A tyrosine on a surface loop marks this site on a glutathione S-transferase family protein from Pseudomonas, amid a mix of greasy and charged side chains. The binder is a 66-residue miniprotein with two helices. All structures and outcomes here are model-based predictions, untested by experiment.

Target sequence: MSHKSIKLYRHPNSEQHHCIELMLSLLGLHTELVSVDLMRGGFPLPEFLAGNGSGQVPFIDDDGTVVADCNAILVYLAATYGDGQWLPSDHLVLARVLCWLSLTDEENDSKPVSARLLTESDAGYGAEDHFIRTLSLLKEMDMALTVNKYLVCGEPTIADVSAYTYLSHVPSAYISLFDYPLIREWLTTVSSLPRFVNVYCQQRFYEDHQWSVSG

Starting binder: VTPEERLRARQLLAAGEYLQRKDLQRIDILRIFGQISDDEARALEARVRRAAERHAERMRAILRQP

A model of the two together, with the target as the first chain:
């Protein structure tokens, strides 16, 4: 691995880039964070964004190679710098990794702000649907971890990076992991990986016991 | 209300706050990249805040019950 520095363009008030920071660190790559809210006059790199289409964040610039979309970036980084790890080439294993990326993508809500507001007139802002989806994810993770050390297999993949990041963003008041000891063990396993970095405040993982006694 | 109903109301209150934060972040990104105007962003933000507050008040009303 070279000691490359990859530019990561992100909004400072968004958490979407955290999985990419974690992935870059796990791969031993240096990160140059670029705030898009400080870039006046539109897109940060107009010629690259024009070629990239929508001008979304997060995106990376790897020596002129621009990749947008969190999942696409994870795939690119793992395929390019993972040295056969993080994104296995076996087609069934790869398919399972991609399924997990779909489930754990915070941006993957196919119902953007406008769709949520349209349904909210007669429903509780979509909070119950999101809560149910999050509980379903915990159940799927719990089942997977009965069979594998990591979500897909015996080795970590970008599925674990995405899921770890997702769980770290959900407020502790919202999600209790008390009934999920395998998930709690998995969190310790992932956070013990070489070059793991805590890219956000993690006090909410240490407060699971408060959730268990408050009910 | 039962303890289960009270716990669920707290969880749904937290879920609504999380969704509001994500919605406001998304609107700001759309504005920064010129996909919506400043006026459109303000209108969407106001709608998000109103919807989130209606949800939050429903949950708080449950939590105020003995």
């Amino acid at each position: 691995m070279s000691h490359k520095s990859i530019k990561l363009y992100r909004h400072p008030n968004s958490e979407q880039h955290h999985c990419i920071e974690l992935m870059l660190s796990l791969l031993g790559l240096h990160t140059e964070l670029v705030s898009v809210d400080l870039m006046r006059g539109g897109f940060p790199l107009p010629e690259f964004l024009a070629g990239n289409g929508s001008g979304q964040v997060p995106f990376i610039d790897d020596d002129g190679t621009v990749v947008a979309d969190c999942n696409a970036i994870l795939v690119y980084l793992a395929a390019t710098y993972g040295d056969g790890q993080w994104l296995p080439s076996d087609h069934l294993v790869l398919a399972r990794v991609l399924c997990w990326l779909s489930l754990t993508d915070e941006e993957n809500d196919s119902k953007p702000v406008s769709a949520r507001l349209l349904t909210e007139s007669d429903a509780g802002y979509g909070a119950e649907d999101h809560f149910i989806r999050t509980l379903s994810l915990l159940k799927e993770m719990d089942m997977a971890l009965t069979v594998n050390k990591y979500l897909v297999c015996g080795e970590p993949t970008i599925a674990d990076v995405s899921a770890y990041t997702y769980l770290s963003h959900v407020p502790s008041a919202y999600i209790s992991l008390f009934d999920y000891p395998l998930i709690r063990e998995w969190l310790t396993t992932v956070s013990s990986l070489p070059r793991f970095v805590n890219v956000y405040c993690q006090q909410r993982f240490y407060e699971d016991h408060q959730w268990s006694v408050s009910g | 209300v039962t303890p289960e109903e009270r716990l669920r109301a707290r969880q749904l209150l937290a879920a609504g706050e999380y969704l509001q934060r994500k919605d406001l972040q998304r609107i700001d990104i759309l504005r920064i990249f010129g996909q919506i105007s400043d006026d459109e962003a303000r209108a969407l933000e106001a709608r998000v805040r109103r919807a989130a507050e209606r949800h939050a008040e429903r949950m708080r009303a449950i939590l105020r019950q003995p």

Each design edits the incumbent, the best binder so far, and is compared with it.

## Design 1: Q35E and A51S

The binder's loop residue Gln35 hydrogen-bonds to the backbone of target Ser54, while Ala51, in helix 2, rests against target Glu120 and Tyr125.

Our model estimates that these edits leave binding about the same, so the incumbent stays. Both new residues only graze the target, and several contacts with Tyr125 disappear. A new salt bridge from binder Arg58 to target Asp122 may compensate.

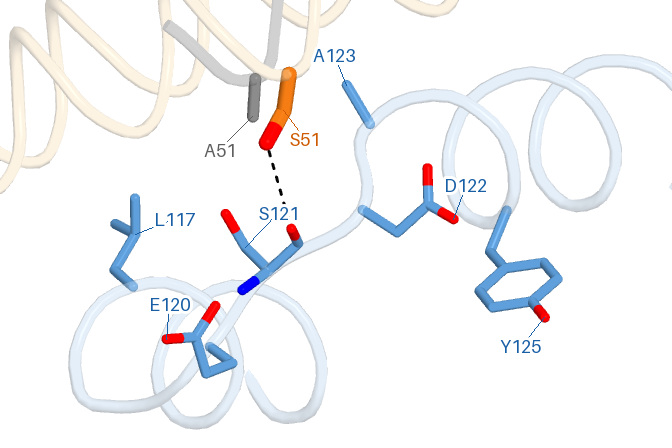
A51S near target Glu120, Ser121, Asp122 and Tyr125, with the old side chain gray, the new one orange and target residues blue. These views use one predicted model apiece and draw its polar contacts as dashes; a bond that most other predictions lack is treated as absent in the text.

## Design 2: Q25R and R26I

In helix 1, Gln25 lies against target Asn13 and Ser14, hydrogen-bonding to the former's backbone. Arg26 pairs with target Glu107 and touches Val113.

In terms of predicted binding, this is a step backward, and the edits are dropped. The model cannot place the binder reliably, so there are no contacts to interpret. Either a long cation at 25 or a branched hydrocarbon at 26 could be responsible.

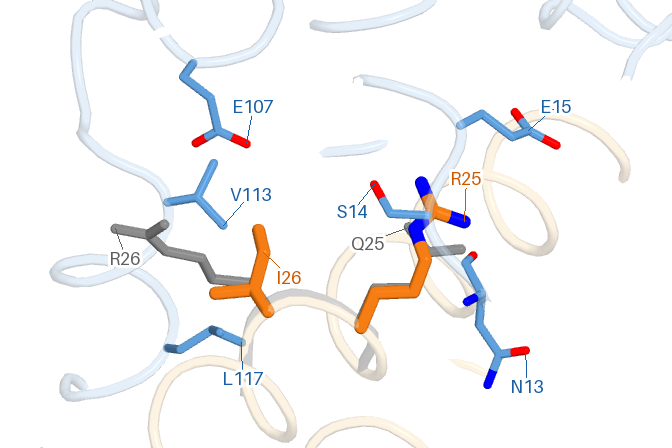
Q25R and R26I, with target Asn13, Ser14, Glu107 and Val113.

## Design 3: P3A, Q20L and D28E

All three sit in helix 1. Pro3 makes no lasting contact, Gln20 brushes target Tyr125, and Asp28 hydrogen-bonds to target His11.

Following these edits, predicted binding is essentially unaltered, and none is kept. Ala3 remains uninvolved, and the longer Glu28 touches His11 without the hydrogen bond. Tyr125 bonds to the binder backbone at Gly16 and Leu20 instead of to Asp23, so gains and losses may cancel.

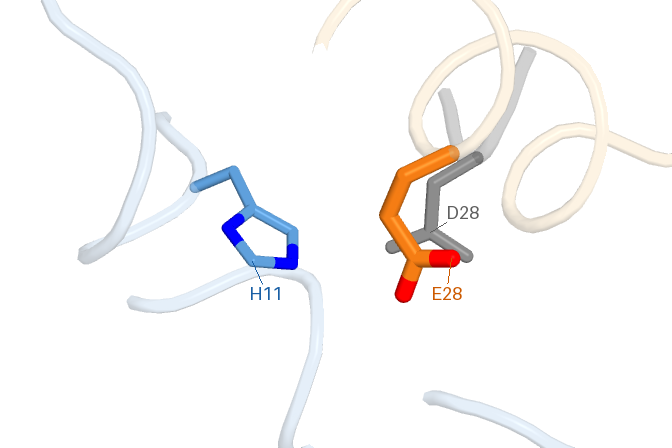
D28E beside target His11.

## Design 4: A15V and R26K

Ala15, in helix 1, sits against target Ala127 and Tyr174. Arg26 contacts target Glu107 and Val113.

According to the structural model, the pair increases binding, and it becomes the incumbent. Val15 keeps alanine's partners and also reaches target His130 and Phe131, while Lys26 retains the Glu107 salt bridge but leaves Val113. Valine's extra methyl groups plausibly fill this aromatic-lined patch better, though the edits are not tested separately.

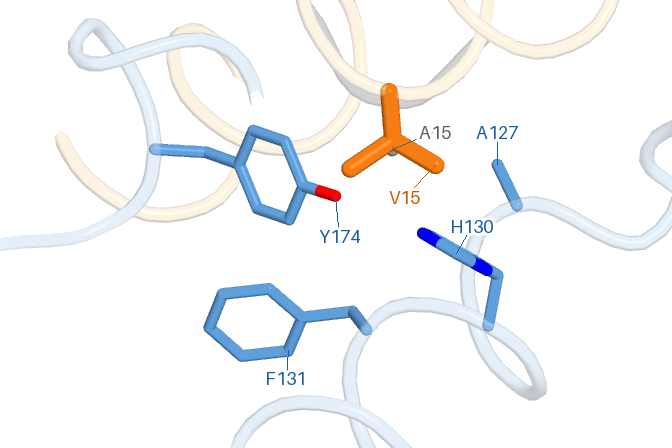
A15V among target Ala127, His130, Phe131 and Tyr174.

## Design 5: K26N and R50I

Lys26 forms the salt bridge to target Glu107, and Arg50, in helix 2, just reaches target Glu120.

Relative to the incumbent, this is predicted to be an equivalent binder, and it is set aside. Asn26 trades the salt bridge for contact with target Val113, and Ile50 has no regular partner. A positive charge at 26 therefore seems dispensable.

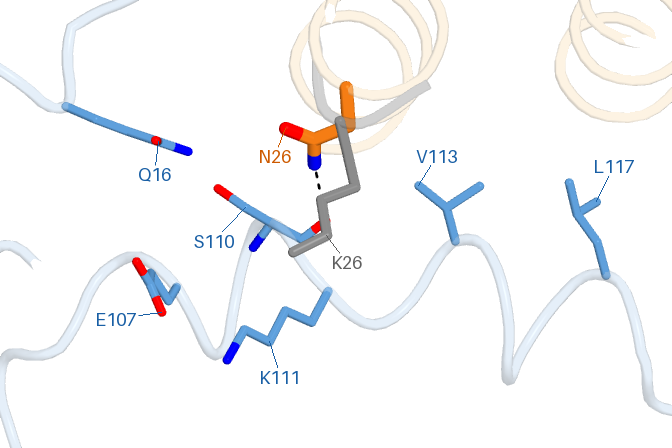
K26N near target Glu107 and Val113.

## Design 6: Q25F and D28E

Gln25 hydrogen-bonds to the backbone of target Asn13, and Asp28 to neighboring target His11.

The model estimates no real change in binding, so the incumbent stands. Phe25 spreads across target His11, Ser14, Gln16 and Val57, while Glu28 scarcely reaches His11. The ring's broader contact may offset the lost hydrogen bonds.

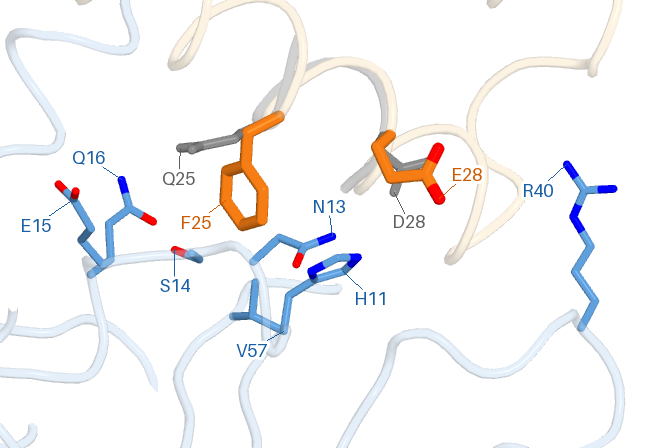
Q25F and D28E, with target His11, Asn13, Ser14, Gln16 and Val57.

## Design 7: R6F and L19K

In helix 1, Arg6 does not engage the target, whereas Leu19 nestles against target Tyr125, Ala127 and His130.

For predicted binding, this falls behind the incumbent and is discarded. Phe6 stays out of the interface. Lys19 still touches Tyr125 but loses Ala127 and His130, and brings its charge near target Arg116. Repulsion and poorer hydrophobic packing are the likely costs.

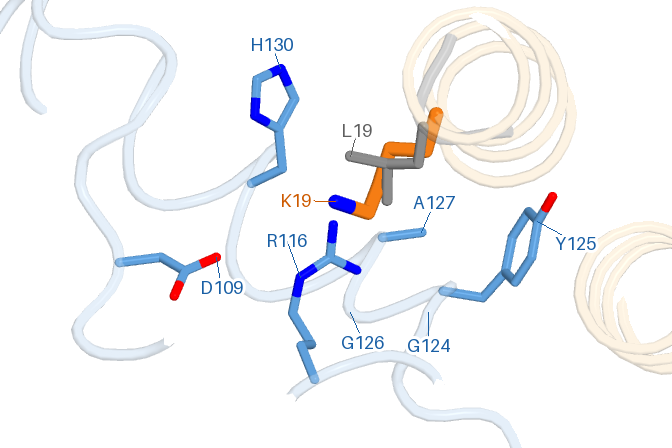
L19K with target Arg116, Tyr125, Ala127 and His130.

## Design 8: R8D, L12I and A52S

In helix 1, Arg8 pairs with target Glu128 and leans on Phe131, and Leu12 contacts both of these and Ala127. Ala52, in helix 2, touches target Tyr125.

After these edits, computed binding is reduced, and the incumbent remains. Ile12 keeps leucine's partners, but the short, acidic Asp8 loses the salt bridge and most of its Phe131 contact. Ser52 lets go of Tyr125. Either loss could explain the decline.

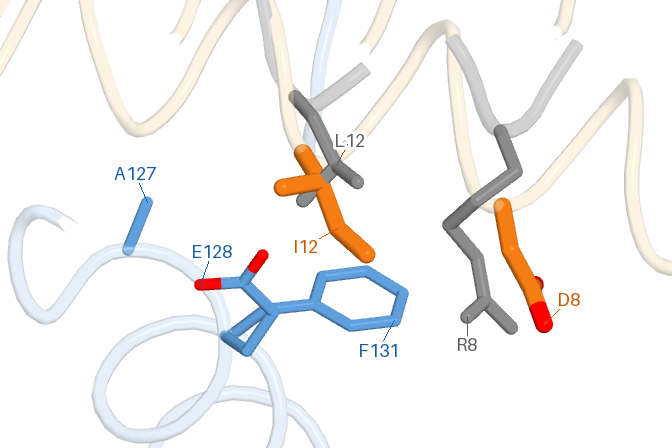
L12I and R8D, with target Ala127, Glu128 and Phe131.

## Design 9: Q25S and R54Y

Gln25 contacts target Asn13 and Ser14, and Arg54, in helix 2, forms a salt bridge with target Glu120.

According to the model, binding is largely unaffected, and neither edit is retained. Ser25 touches the same residues without the backbone hydrogen bond, and Tyr54 disengages. Neither lost polar interaction appears essential.

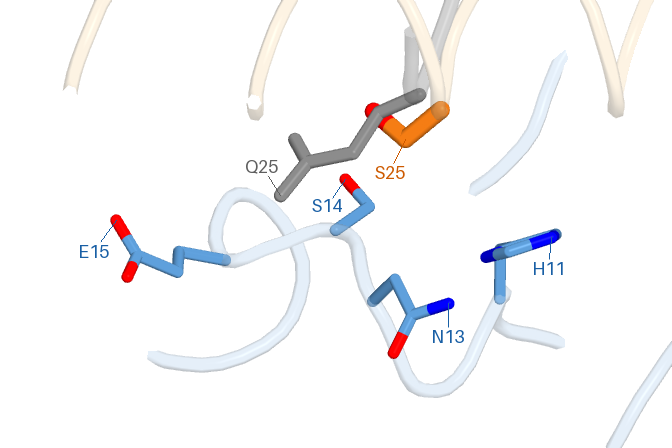
Q25S beside target Asn13 and Ser14.

## Design 10: Q35K and A52V

Gln35 reaches from the binder's loop to the backbone of target Ser54, and Ala52 lies against target Tyr125.

Compared with the incumbent, this is predicted to be a better binder, and both edits carry forward. Lys35 only skims Ser54, while Val52 keeps the Tyr125 contact. A larger hydrophobic group may cover the ring better, but the contacts do not clearly explain the gain or assign it to either edit.

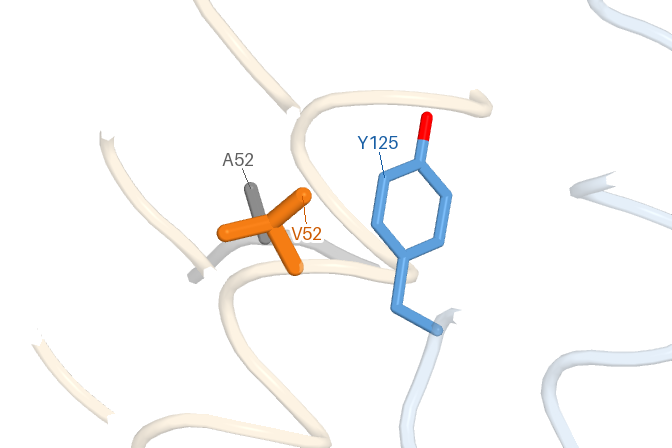
A52V against target Tyr125.

## Design 11: Q20M, Q25V and M59Q

Gln20 grazes target Tyr125, and Gln25 contacts target Ser14 and the Asn13 backbone. Met59, in helix 2, has no consistent partner.

Our model estimates that binding hardly changes, so these edits are not adopted. Val25 fits against target His11, Asn13 and Ser14, while Met20 and Gln59 remain peripheral. Binder Arg21 and Lys22 lose their salt bridges to target Glu15, perhaps offsetting any better packing.

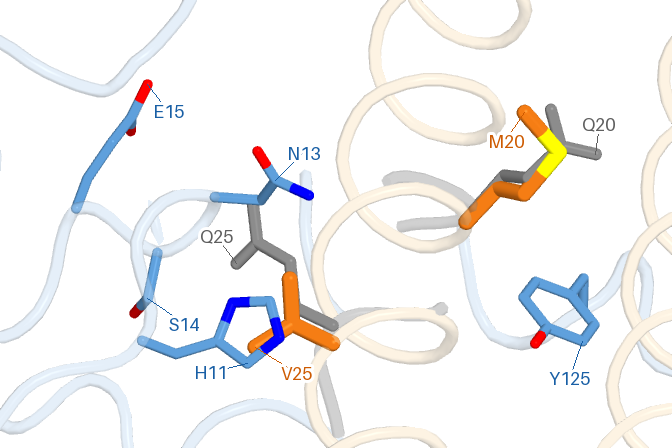
Q25V and Q20M, with target His11, Asn13, Ser14, Glu15 and Tyr125.

## Design 12: D23E and R54F

Asp23, in helix 1, pairs with target Arg116, hydrogen-bonds to Tyr125 and touches Val113. Arg54 pairs with target Glu120.

In predicted binding, this is a setback, and the incumbent is kept. Glu23 gives up all of aspartate's partners for target Leu117, and Phe54 meets Glu120 without a salt bridge. Since design 9 tolerates losing that bridge, suspicion falls on Glu23: the charge is conserved, but an extra methylene probably misplaces it.

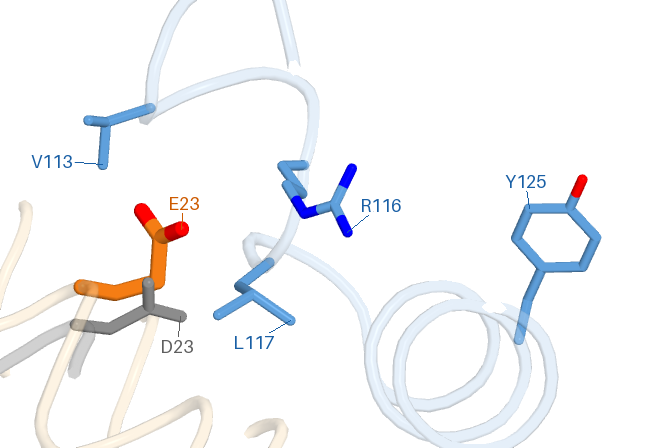
D23E with target Val113, Arg116, Leu117 and Tyr125.

## Design 13: I29Y, I32Y and R58N

Late in helix 1, Ile29 contacts target His11 and Val57, and Ile32 contacts target Val36 and Asp37. Arg58, in helix 2, brushes target Glu120 and Gly124.

With these edits, modelled binding is weakened, so they are dropped. Both tyrosines hydrogen-bond to target backbone, Tyr29 at Val57 and Tyr32 at Val36 and Asp37, while Asn58 loses contact. Binder Gln25 also loses its hold on target Asn13 and Ser14, suggesting that the bulky rings shift the helix. New hydrogen bonds need not mean a better fit.

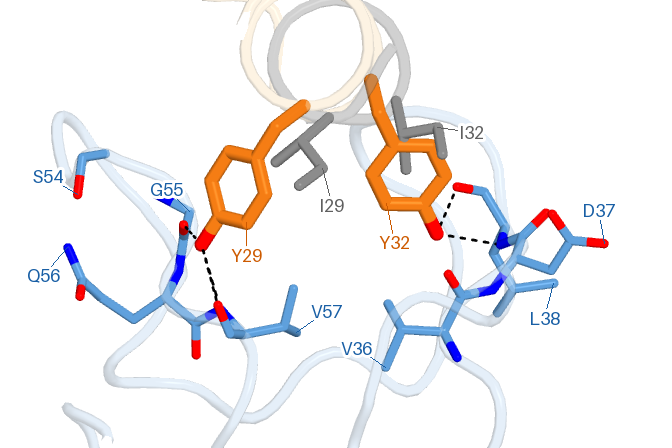
I32Y and I29Y, with target Val36, Asp37, Leu38 and Val57.

## Design 14: Q25V, L30Q and E45R

Gln25 contacts target Ser14 and the Asn13 backbone. Leu30, in helix 1, and Glu45, in helix 2, lie outside the interface.

The structural model predicts increased binding, making this the incumbent. Val25 settles against target His11, Asn13, Ser14 and Trp211, while Gln30 and Arg45 stay uninvolved. Reaching the hydrophobic tryptophan may help. However, design 11 includes Q25V without a gain, so the other edits may matter indirectly.

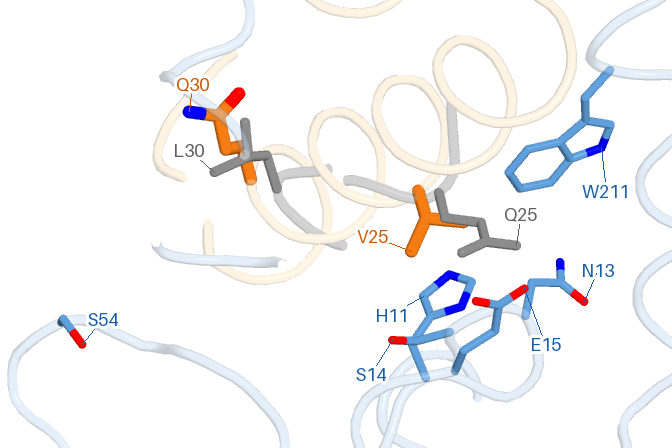
Q25V and L30Q, with target His11, Asn13, Ser14 and Trp211.

## Design 15: E17D, F33R and R58G

In helix 1, Glu17 has no regular partner, and Phe33 covers target Leu49, Gly55 and Val57. Arg58 lightly touches target Asp122.

Against the incumbent, this is predicted to be a comparable binder, and it is not kept. Arg33 hydrogen-bonds to the backbone of target Ser54 and Gly55, which may make up for lost hydrophobic contact. Asp17 and Gly58 do not engage the target.

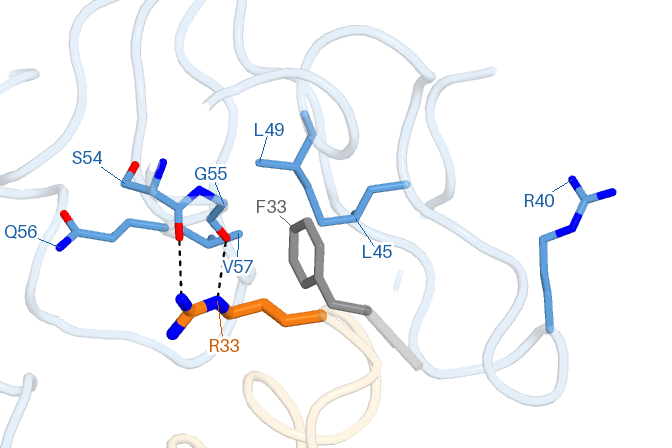
F33R with target Leu49, Ser54, Gly55 and Val57.

## What this target wants

Design 14 is the best overall and is predicted to bind far better than the start. It carries A15V, Q25V, R26K, L30Q, Q35K, E45R and A52V.

Final binder: VTPEERLRARQLLAVGEYLQRKDLVKIDIQRIFGKISDDEARALRARVRRAVERHAERMRAILRQP

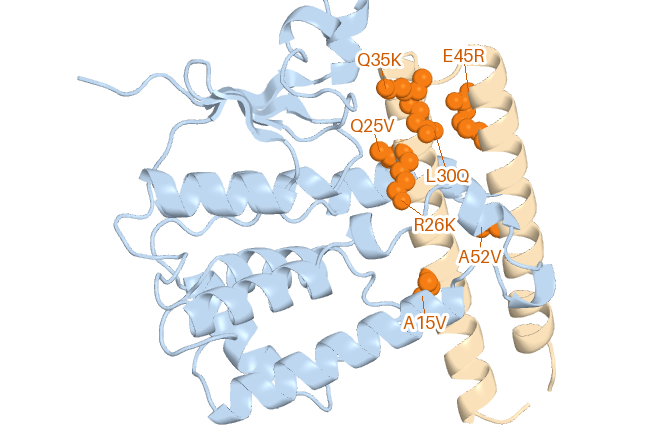
The final complex, with the target pale blue, the binder pale orange and side chains that differ from the start shown as orange spheres.

The predictions favor compact hydrophobic side chains along helix 1: leucine at 12 and valine at 15 by target Ala127 and Phe131, leucine at 19 by Tyr125 and His130, and isoleucines at 29 and 32 by Val57 and Val36. From helix 2, valine at 52 suits target Tyr125. They also favor keeping binder Asp23 for target Arg116 and Tyr125, and binder Arg8 beside target Glu128 and Phe131.

Position 25 accepts several uncharged residues, with valine in the best design, while 26, 33 and 35 allow some variety. The predictions argue against lysine at 19, glutamate at 23, paired tyrosines at 29 and 32, Arg25 with Ile26, and Asp8 with Ser52. Because every design combines edits, each single-position preference remains an inference.